The binder covers a surface of a bacterial polyketide cyclase made of a largely nonpolar helix, the loops around it and a small patch of strand. Every structure and binding outcome here comes from computation, and none has been measured.

Target sequence: MRDKTLMLALAAVLTSACTSAPPSAGPTEANRAIVEDFARLFYEERDVRKAFEKHVAPDYIQHNPGIADGRDAAIAALTPMFSRPEARFEVKRILVDGDLAAIHLFGRGDPATPGAAVADIYRLKDGKIVEHWDVLQPMPAQSANPHPMF

Starting minibinder sequence: SGEELIRLLRELLEADDPEEFQRLSQQILKALQELGEEDTEAIKEFIDILKEKFKDNKELMSYIKMMEEYYEEKNPKNAEAFMFMFYMMLQALQ

A model of the two together, with the target as the first chain:
């Protein structure tokens, strides 16, 4: 019976060590969770306001030449295109390393356009998305290989 | 101003030098960002010029139609969505 008390104490210690909050022990893991939730709200659900109000800082720095600085400017610029019933944004992969995230996706705002392969790059600070760059490549008519660009 | 916006657009559509095209594009984006409620006629003319220039290009016309829709449907003063769609059109044009 004396060994049962020691085993309970050891089990509690191991349980606490094993069930300690998963580390935000590296910024990568905490930032990945944020970016994955942002991507679900923004690209999959296409709820621009909800995604941006939840995860993007108000003083958001923009590098897309067609969008002004600030969270509110981005919401205003993007909401009409993202709200179209036939808009499609298909996330292919998410890469996160420290405070930087890259989301690789197919995007098409209107079925009359062929769409584009997109890389959206975000910087995070203090659990918020604070900066954005992107690269777009329009879908070509032909390819030298049988594979999609994404 | 609205007159400056239209002048810049006409210069852009005649540009054949990539650096001049890029510079004019940035000036137009800045001018669009600065438009106010009184610039409704300039925005309408801007759209009409693009429609006439690109009437035979289905993809560019798709972007121009979205610009027109956003201008008329949401708020005539929602420069952010209009500006973004113009930029998307410029990317498809190149």
């Amino acid at each position: 019976m004396r060994d049962k008390t020691l085993m309970l104490a050891l089990a509690a210690v191991l349980t606490s060590a094993c069930t300690s909050a998963p580390p935000s022990a590296g910024p990568t893991e905490a930032n990945r969770a944020i970016v994955e939730d942002f991507a679900r709200l923004f690209y999959e659900e296409r709820d621009v306001r909800k995604a941006f109000e939840k995860h993007v800082a108000p003083d958001y720095i923009q590098h897309n030449p067609g969008i002004a600085d600030g969270r509110d400017a981005a919401i205003a610029a993007l909401t009409p295109m993202f709200s179209r019933p036939e808009a499609r944004f298909e996330v292919k992969r998410i890469l996160v390393d420290g405070d930087l995230a890259a989301i690789h996706l197919f995007g098409r705002g209107d079925p009359a356009t062929p769409g584009a392969a997109v890389a959206d790059i975000y910087r995070l600070k203090d659990g918020k998305i604070v900066e954005h760059w992107d690269v777009l490549q329009p879908m070509p008519a032909q390819s030298a290989n049988p594979h999609p660009m994404f | 101003s609205g007159e400056e916006l239209i002048r810049l657009l006409r210069e852009l559509l005649e540009a054949d030098d990539p650096e001049e095209f890029q510079r004019l594009s940035q000036q137009i984006l800045k001018a669009l960002q600065e438009l106010g409620e009184e610039d409704t006629e300039a925005i309408k003319e801007f759209i009409d010029i693009l429609k006439e220039k690109f009437k035979d290009n289905k993809e560019l016309m798709s972007y121009i139609k979205m610009m027109e829709e956003y201008y008329e449907e949401k708020n005539p003063k929602n420069a952010e969505a209009f500006m973004f769609m113009f930029y998307m059109m410029l990317q498809a044009l190149q």

Binder helix 5 lays F84 against target I67, A77, L78 and M81, and Y87 along target N64, P65 and G66. From binder helix 4, S62 hydrogen-bonds to target D110, and E69 forms a salt bridge with target R84. This is the first working design. Below, residues belong to the binder unless marked as the target's.

## Candidate 1

The variant with S to T at position 62 and E to Y at position 69 is predicted to bind far less strongly. It cannot be placed reliably on the target. Tyrosine removes the charge that pairs with target R84, and threonine's extra methyl may crowd target D110, but the two effects cannot be separated.

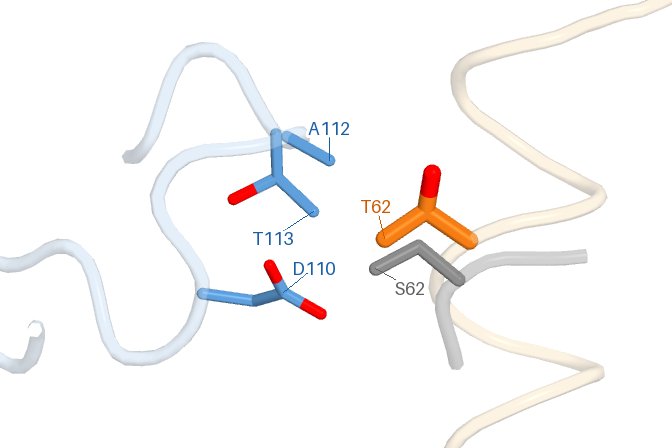
S to T at position 62 near target D110, A112 and T113, with the old side chain gray, the new one orange and target residues blue. These views use one predicted model apiece and draw its polar contacts as dashes; a bond that most other predictions lack is treated as absent in the text.

## Candidate 2

If Y to A at position 63 and Y to L at position 70 are introduced, predicted binding weakens. A63 loses the contact with target T113. L70 still meets target P80 but, lacking a hydroxyl, gives up the hydrogen bond to the backbone of target M81. Either loss could matter.

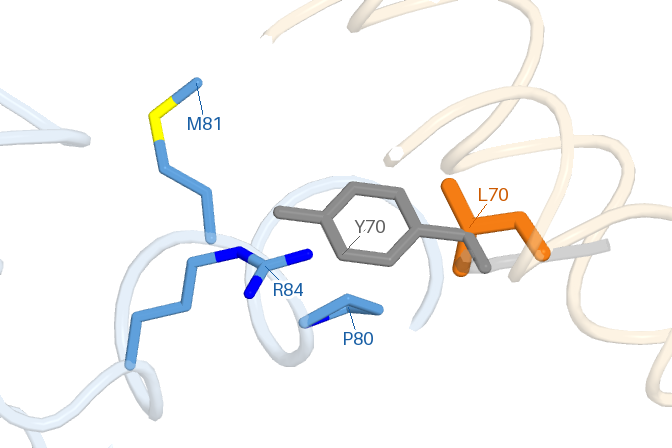
Y to L at position 70, beside target P80, M81 and R84.

## Candidate 3

By the prediction, Y to T at position 63, N to T at 78, M to A at 83 and Y to S at 87 appear to compromise binding. T63 leaves target T113, and S87 only grazes the loop that tyrosine covers. New contacts, including a hydrogen bond from Q33 to the backbone of target G66, apparently do not repay the loss of two rings.

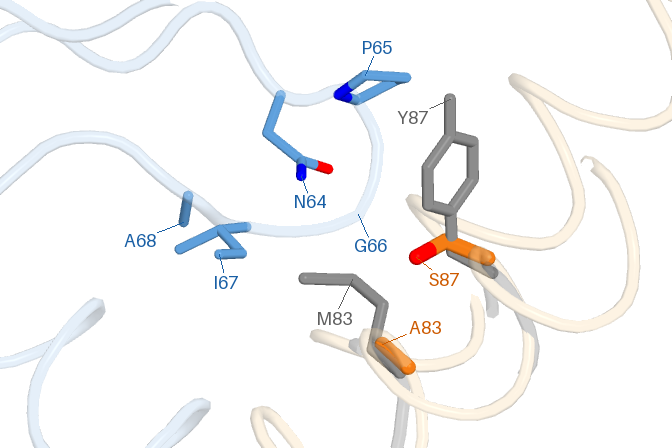
Y to S at position 87 and M to A at 83, along target N64 to A68.

## Candidate 4

The set K to A at position 58, S to L at 62, M to F at 83 and Y to R at 87 is predicted to fall far below the working design. No dependable complex emerges. Leucine cannot hydrogen-bond to target D110, and arginine may be a poor substitute for a ring against target P65.

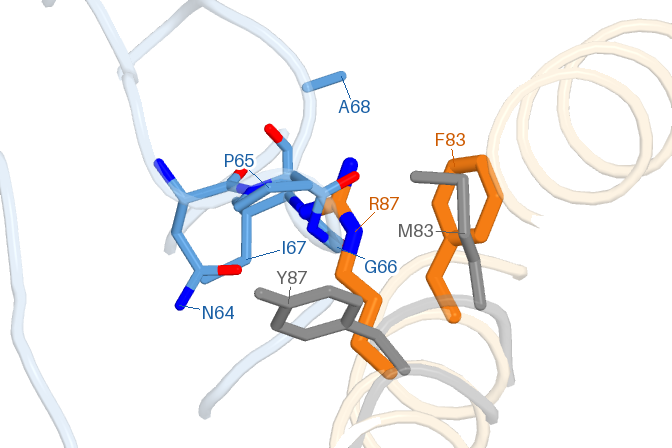
Y to R at position 87 and M to F at 83, overlaid on the earlier pose near target N64 to A68.

## Candidate 5

The variant with M to R at position 66, Y to W at 70, N to Y at 78 and Y to V at 87 is expected to bind far less strongly. Its placement is uncertain. Plausibly, R66 repels target R84, while valine is too short to cover the loop as Y87 does.

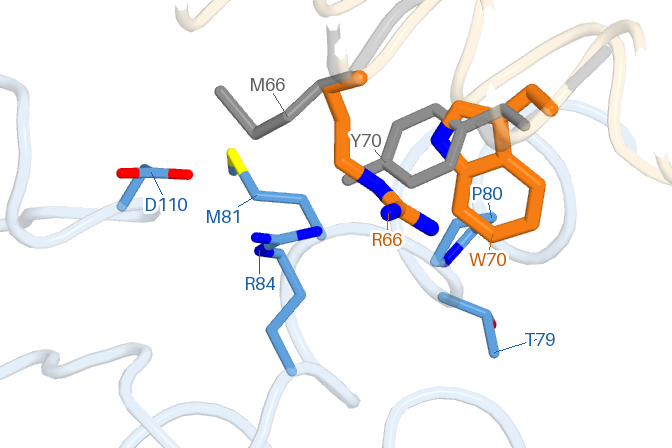
Y to W at position 70 and M to R at 66, overlaid on the earlier pose near target P80, M81 and R84.

## Candidate 6

With M to Q at position 66, N to V at 78, F to Q at 84 and Y to M at 87, the computed verdict is severe impairment. No clear binding mode remains. Polar glutamine seems ill suited to target I67, L78 and M81, where F84 sits, though the other mutations may contribute.

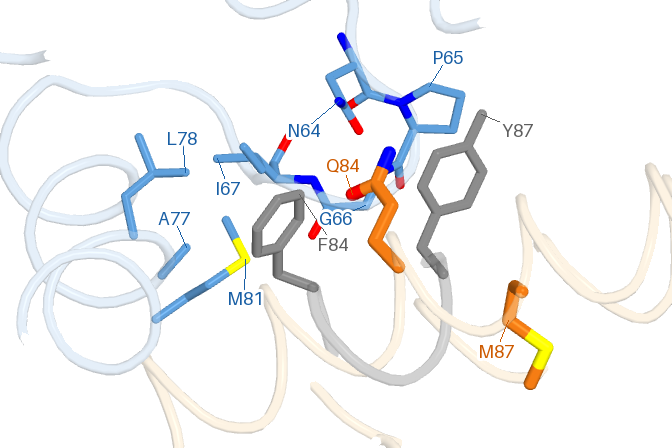
F to Q at position 84 and Y to M at 87, overlaid on the earlier pose near target P65, I67, L78 and M81.

## Candidate 7

As modelled, I to V at position 47, E to S at 59, M to I at 83 and A to E at 92 appear to boost binding. I83 settles onto target G66, which methionine only brushes; glycine leaves its backbone open to such packing. E92 reaches target P114 as S59 largely withdraws from target T113 and P114, and V47 makes no lasting target contact. The gain belongs to the set, and all four mutations enter the working design.

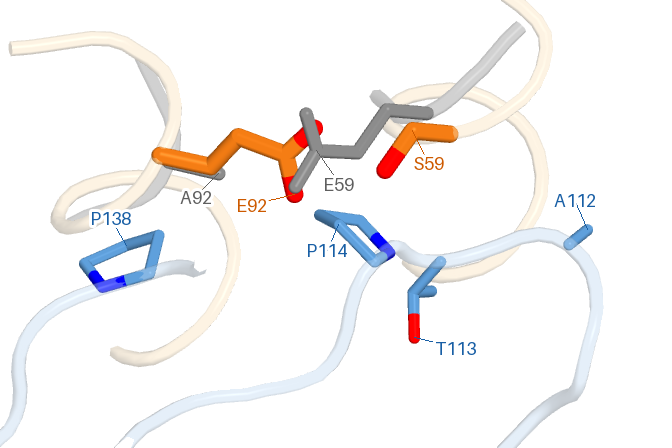
E to S at position 59 and A to E at 92, near target T113, P114 and P138.

## Candidate 8

The pair Q to F at position 33 and S to A at position 62 is predicted to outperform the working design. Where glutamine skims target P65, F33 lies across target G66, I67 and A68, plausibly burying more nonpolar surface. A62 rests against target D110 without the hydrogen bond, and E69 loses its salt bridge, so neither polar link seems essential. Both mutations are carried forward.

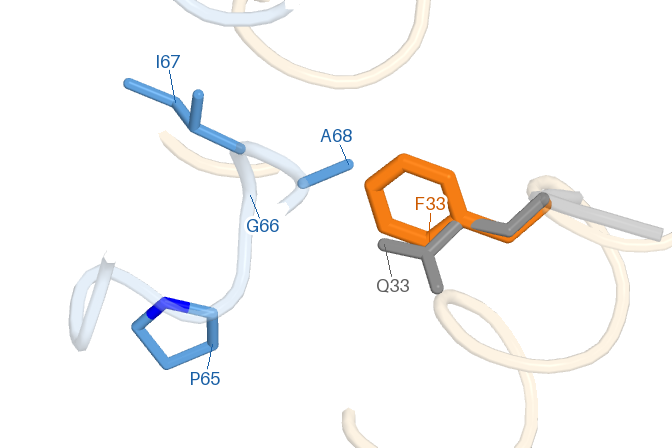
Q to F at position 33, beside target P65 to A68.

## Candidate 9

The variant with K to M at position 58, M to I at 66, K to Y at 77 and E to F at 92 is predicted to bind much more weakly. Y77 gains target A76, and F92 adds target P138. Position 66 shifts from target R84 to target D110, which A62 leaves. That rearrangement may be costly, but the contacts do not clearly explain so large a drop.

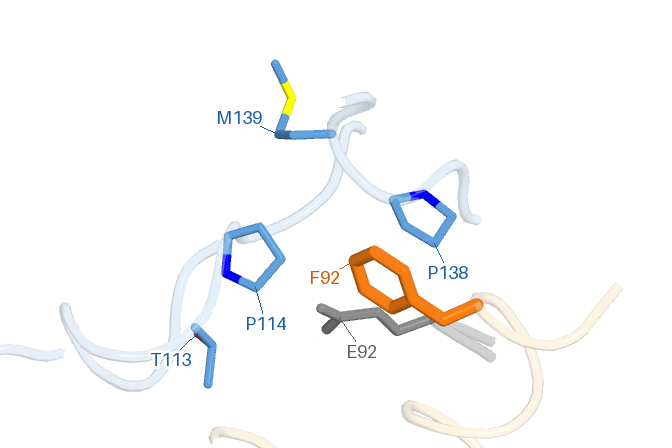
E to F at position 92, near target P114 and P138.

## Candidate 10

If F to M at position 33, S to N at 59, E to D at 80 and E to R at 92 are introduced, predicted binding falls sharply. M33 gives up the ring's hold on target G66 to A68, and A62 leaves target D110. These losses are the likelier causes, since D80 keeps its partners while N59 and R92 gain contact.

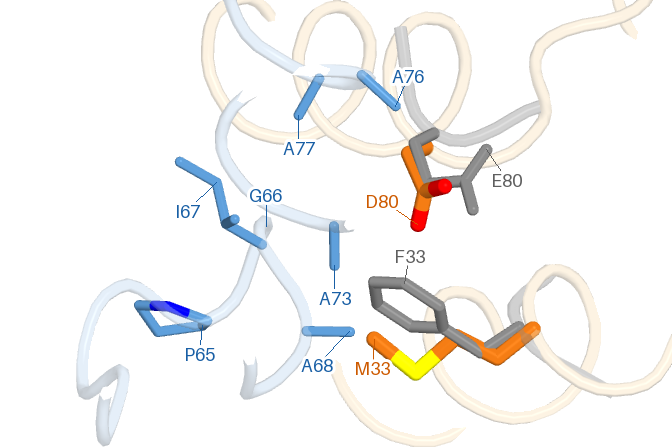
E to D at position 80 and F to M at 33, near target G66 to A68, A76 and A77.

## Candidate 11

By the prediction, F to R at position 33, A to L at 62, M to E at 66 and E to R at 80 appear to compromise binding severely. The binder finds no reliable seat. Charges replace two nonpolar contacts, and leucine may be too bulky beside target D110.

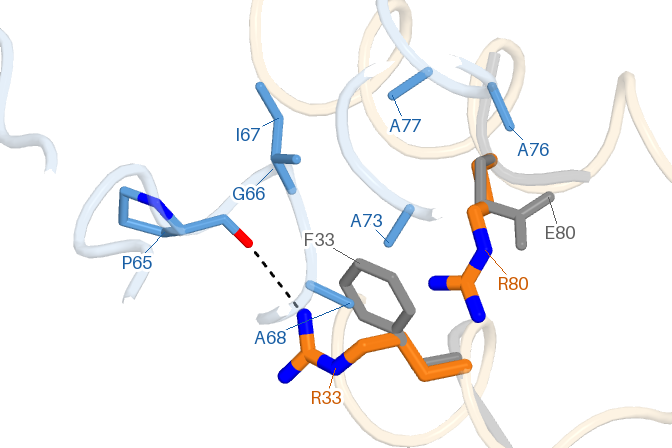
E to R at position 80 and F to R at 33, near target G66 to A68, A76 and A77.

## Candidate 12

The pair E to P at position 37 and A to P at position 42 is predicted to roughly match the working design. Position 37 lies in a loop and 42 in helix 3, and neither holds the target before or after. Proline restricts the backbone, yet seems tolerated here. Neither mutation is kept.

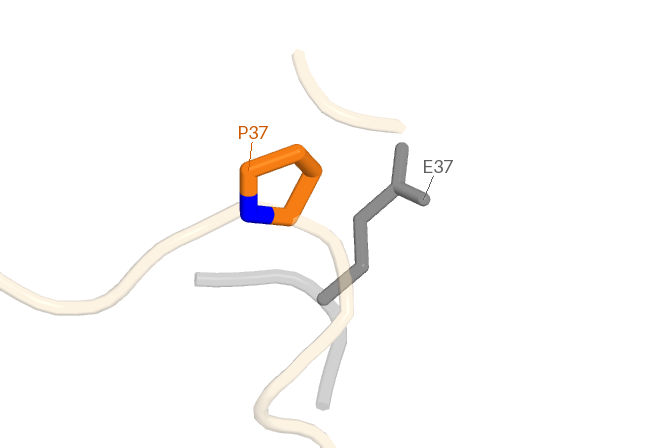
E to P at position 37, with no target residue close enough to draw.

## Candidate 13

The variant with F to A at position 33, E to K at 80, F to L at 84 and M to Q at 85 is expected to bind far less strongly. Its contacts cannot be read with confidence. Removing both rings from target I67, and methionine from target M81, probably strips away central nonpolar packing.

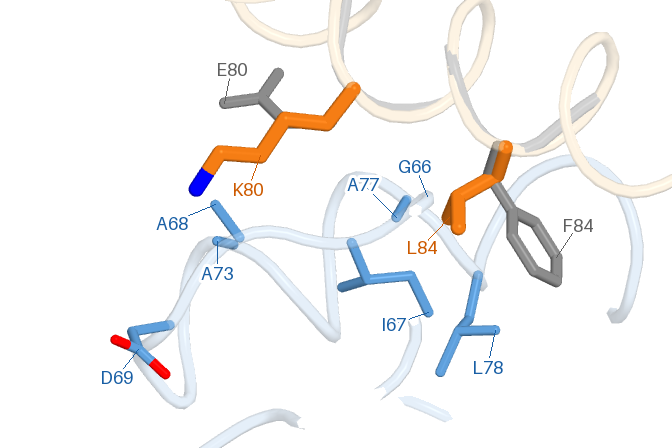
F to L at position 84 and E to K at 80, overlaid on the earlier pose near target I67, A73, A77 and L78.

## Candidate 14

With F to S at position 33 and F to V at position 84, the computed verdict is a large loss of binding. S33 lets go of the target, and V84 touches target G66, I67 and A77 but no longer reaches target L78 or M81. Only the two rings change, so at least one appears to matter greatly.

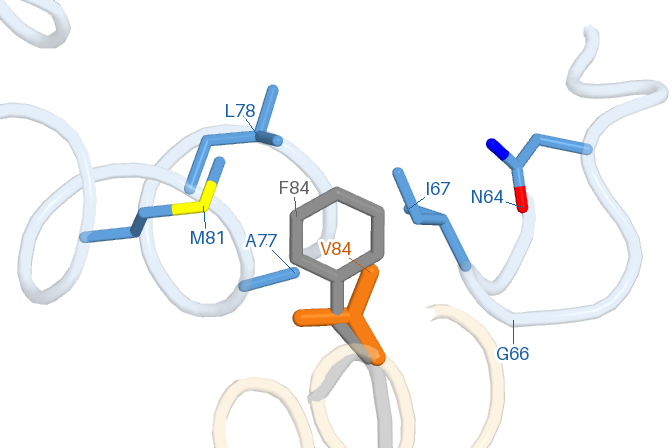
F to V at position 84, near target I67, A77, L78 and M81.

## Candidate 15

As modelled, N to D at position 78 and A to V at position 81 appear to weaken binding greatly. D78 loses a glancing contact with target P80, while V81 keeps that proline but loses target A77. These small changes hardly explain the drop, though branched valine may wedge the helices apart.

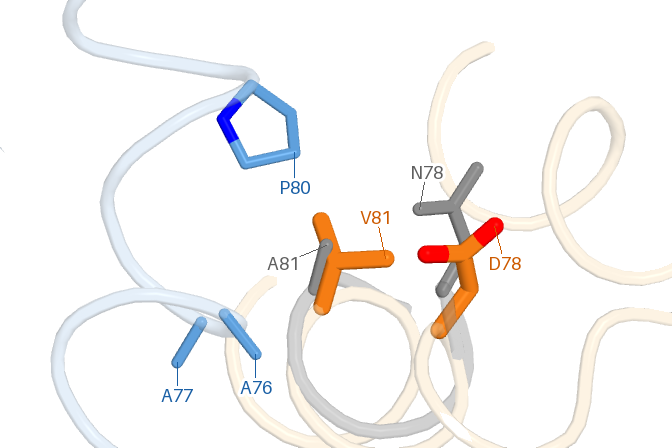
A to V at position 81 and N to D at 78, facing target A76, A77 and P80.

## Candidate 16

The pair E to S at position 69 and E to K at position 80 is predicted to trail the working design by far. No trustworthy arrangement results. Beforehand, E69 only brushes target R84 and E80 lies on target A76 and A77, so no lost salt bridge explains this. The shift toward positive charge may be unfavorable.

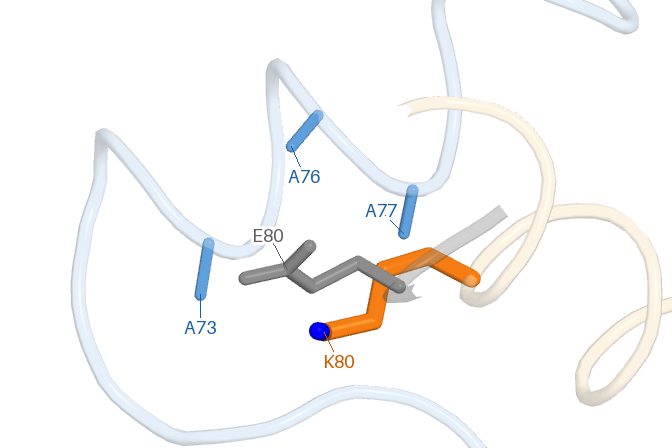
E to K at position 80, near target A73, A76 and A77.

## Candidate 17

The variant with E to M at position 80 and F to K at position 84 is predicted to bind much more weakly. Its position on the target is unresolved. Lysine would bring a charge against target I67, L78 and M81, probably shedding water with no acidic partner to compensate.

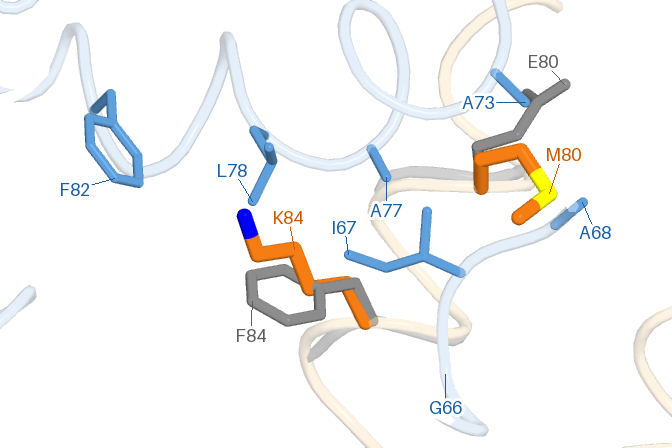
F to K at position 84 and E to M at 80, overlaid on the earlier pose near target I67, A77 and L78.

## Candidate 18

If S to F at position 59, M to W at 66, Y to L at 70 and I to S at 83 are introduced, predicted binding drops steeply. F59 gains target P114, W66 spreads over target M81, R84, G109 and D110, and L70 keeps target P80. However, S83 scarcely reaches target G66 and A62 leaves target D110, losses that may outweigh the added contact.

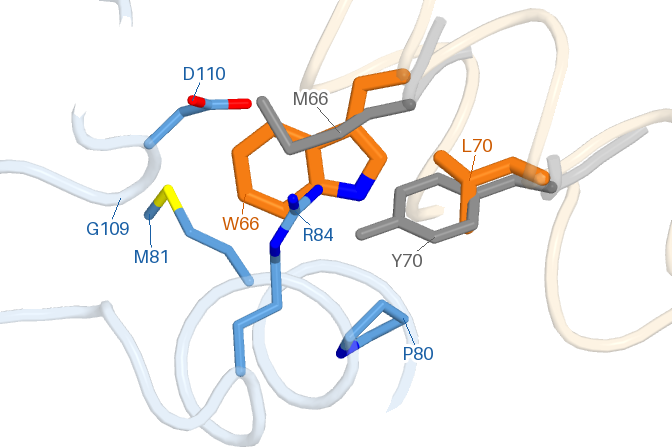
M to W at position 66 and Y to L at 70, near target P80, M81, R84 and D110.

## What the predictions favor

The best design is candidate 8, which includes the mutations of candidate 7 and is predicted to bind far better than the start.

Final sequence: SGEELIRLLRELLEADDPEEFQRLSQQILKALFELGEEDTEAIKEFVDILKEKFKDNKSLMAYIKMMEEYYEEKNPKNAEAFIFMFYMMLQELQ

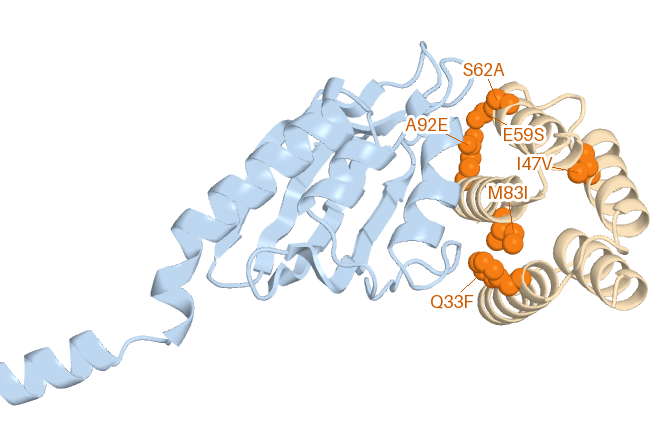
The final complex, with the target pale blue, the binder pale orange and side chains that differ from the start as orange spheres.

The predictions favor nonpolar cover of the target's N64 to A68 loop and neighboring helix: aromatic rings at binder positions 33, 84 and 87, supported by L29, I83, M85 and M88. They favor small side chains at 62 and 81. Around this center, they favor keeping Y63 on target T113, M66 on target R84, Y70 on target P80, E80 on target A76 and A77, and E92 on target P114.

They disfavor shrinking the rings, putting polar or charged groups at 84, adding bulk at 62 or 81, and placing positive charge at 80. Because the mutations always come in groups, each preference is an inference. Extra contacts alone do not ensure better predicted binding: several much poorer candidates add packing and even restore the salt bridge to target R84.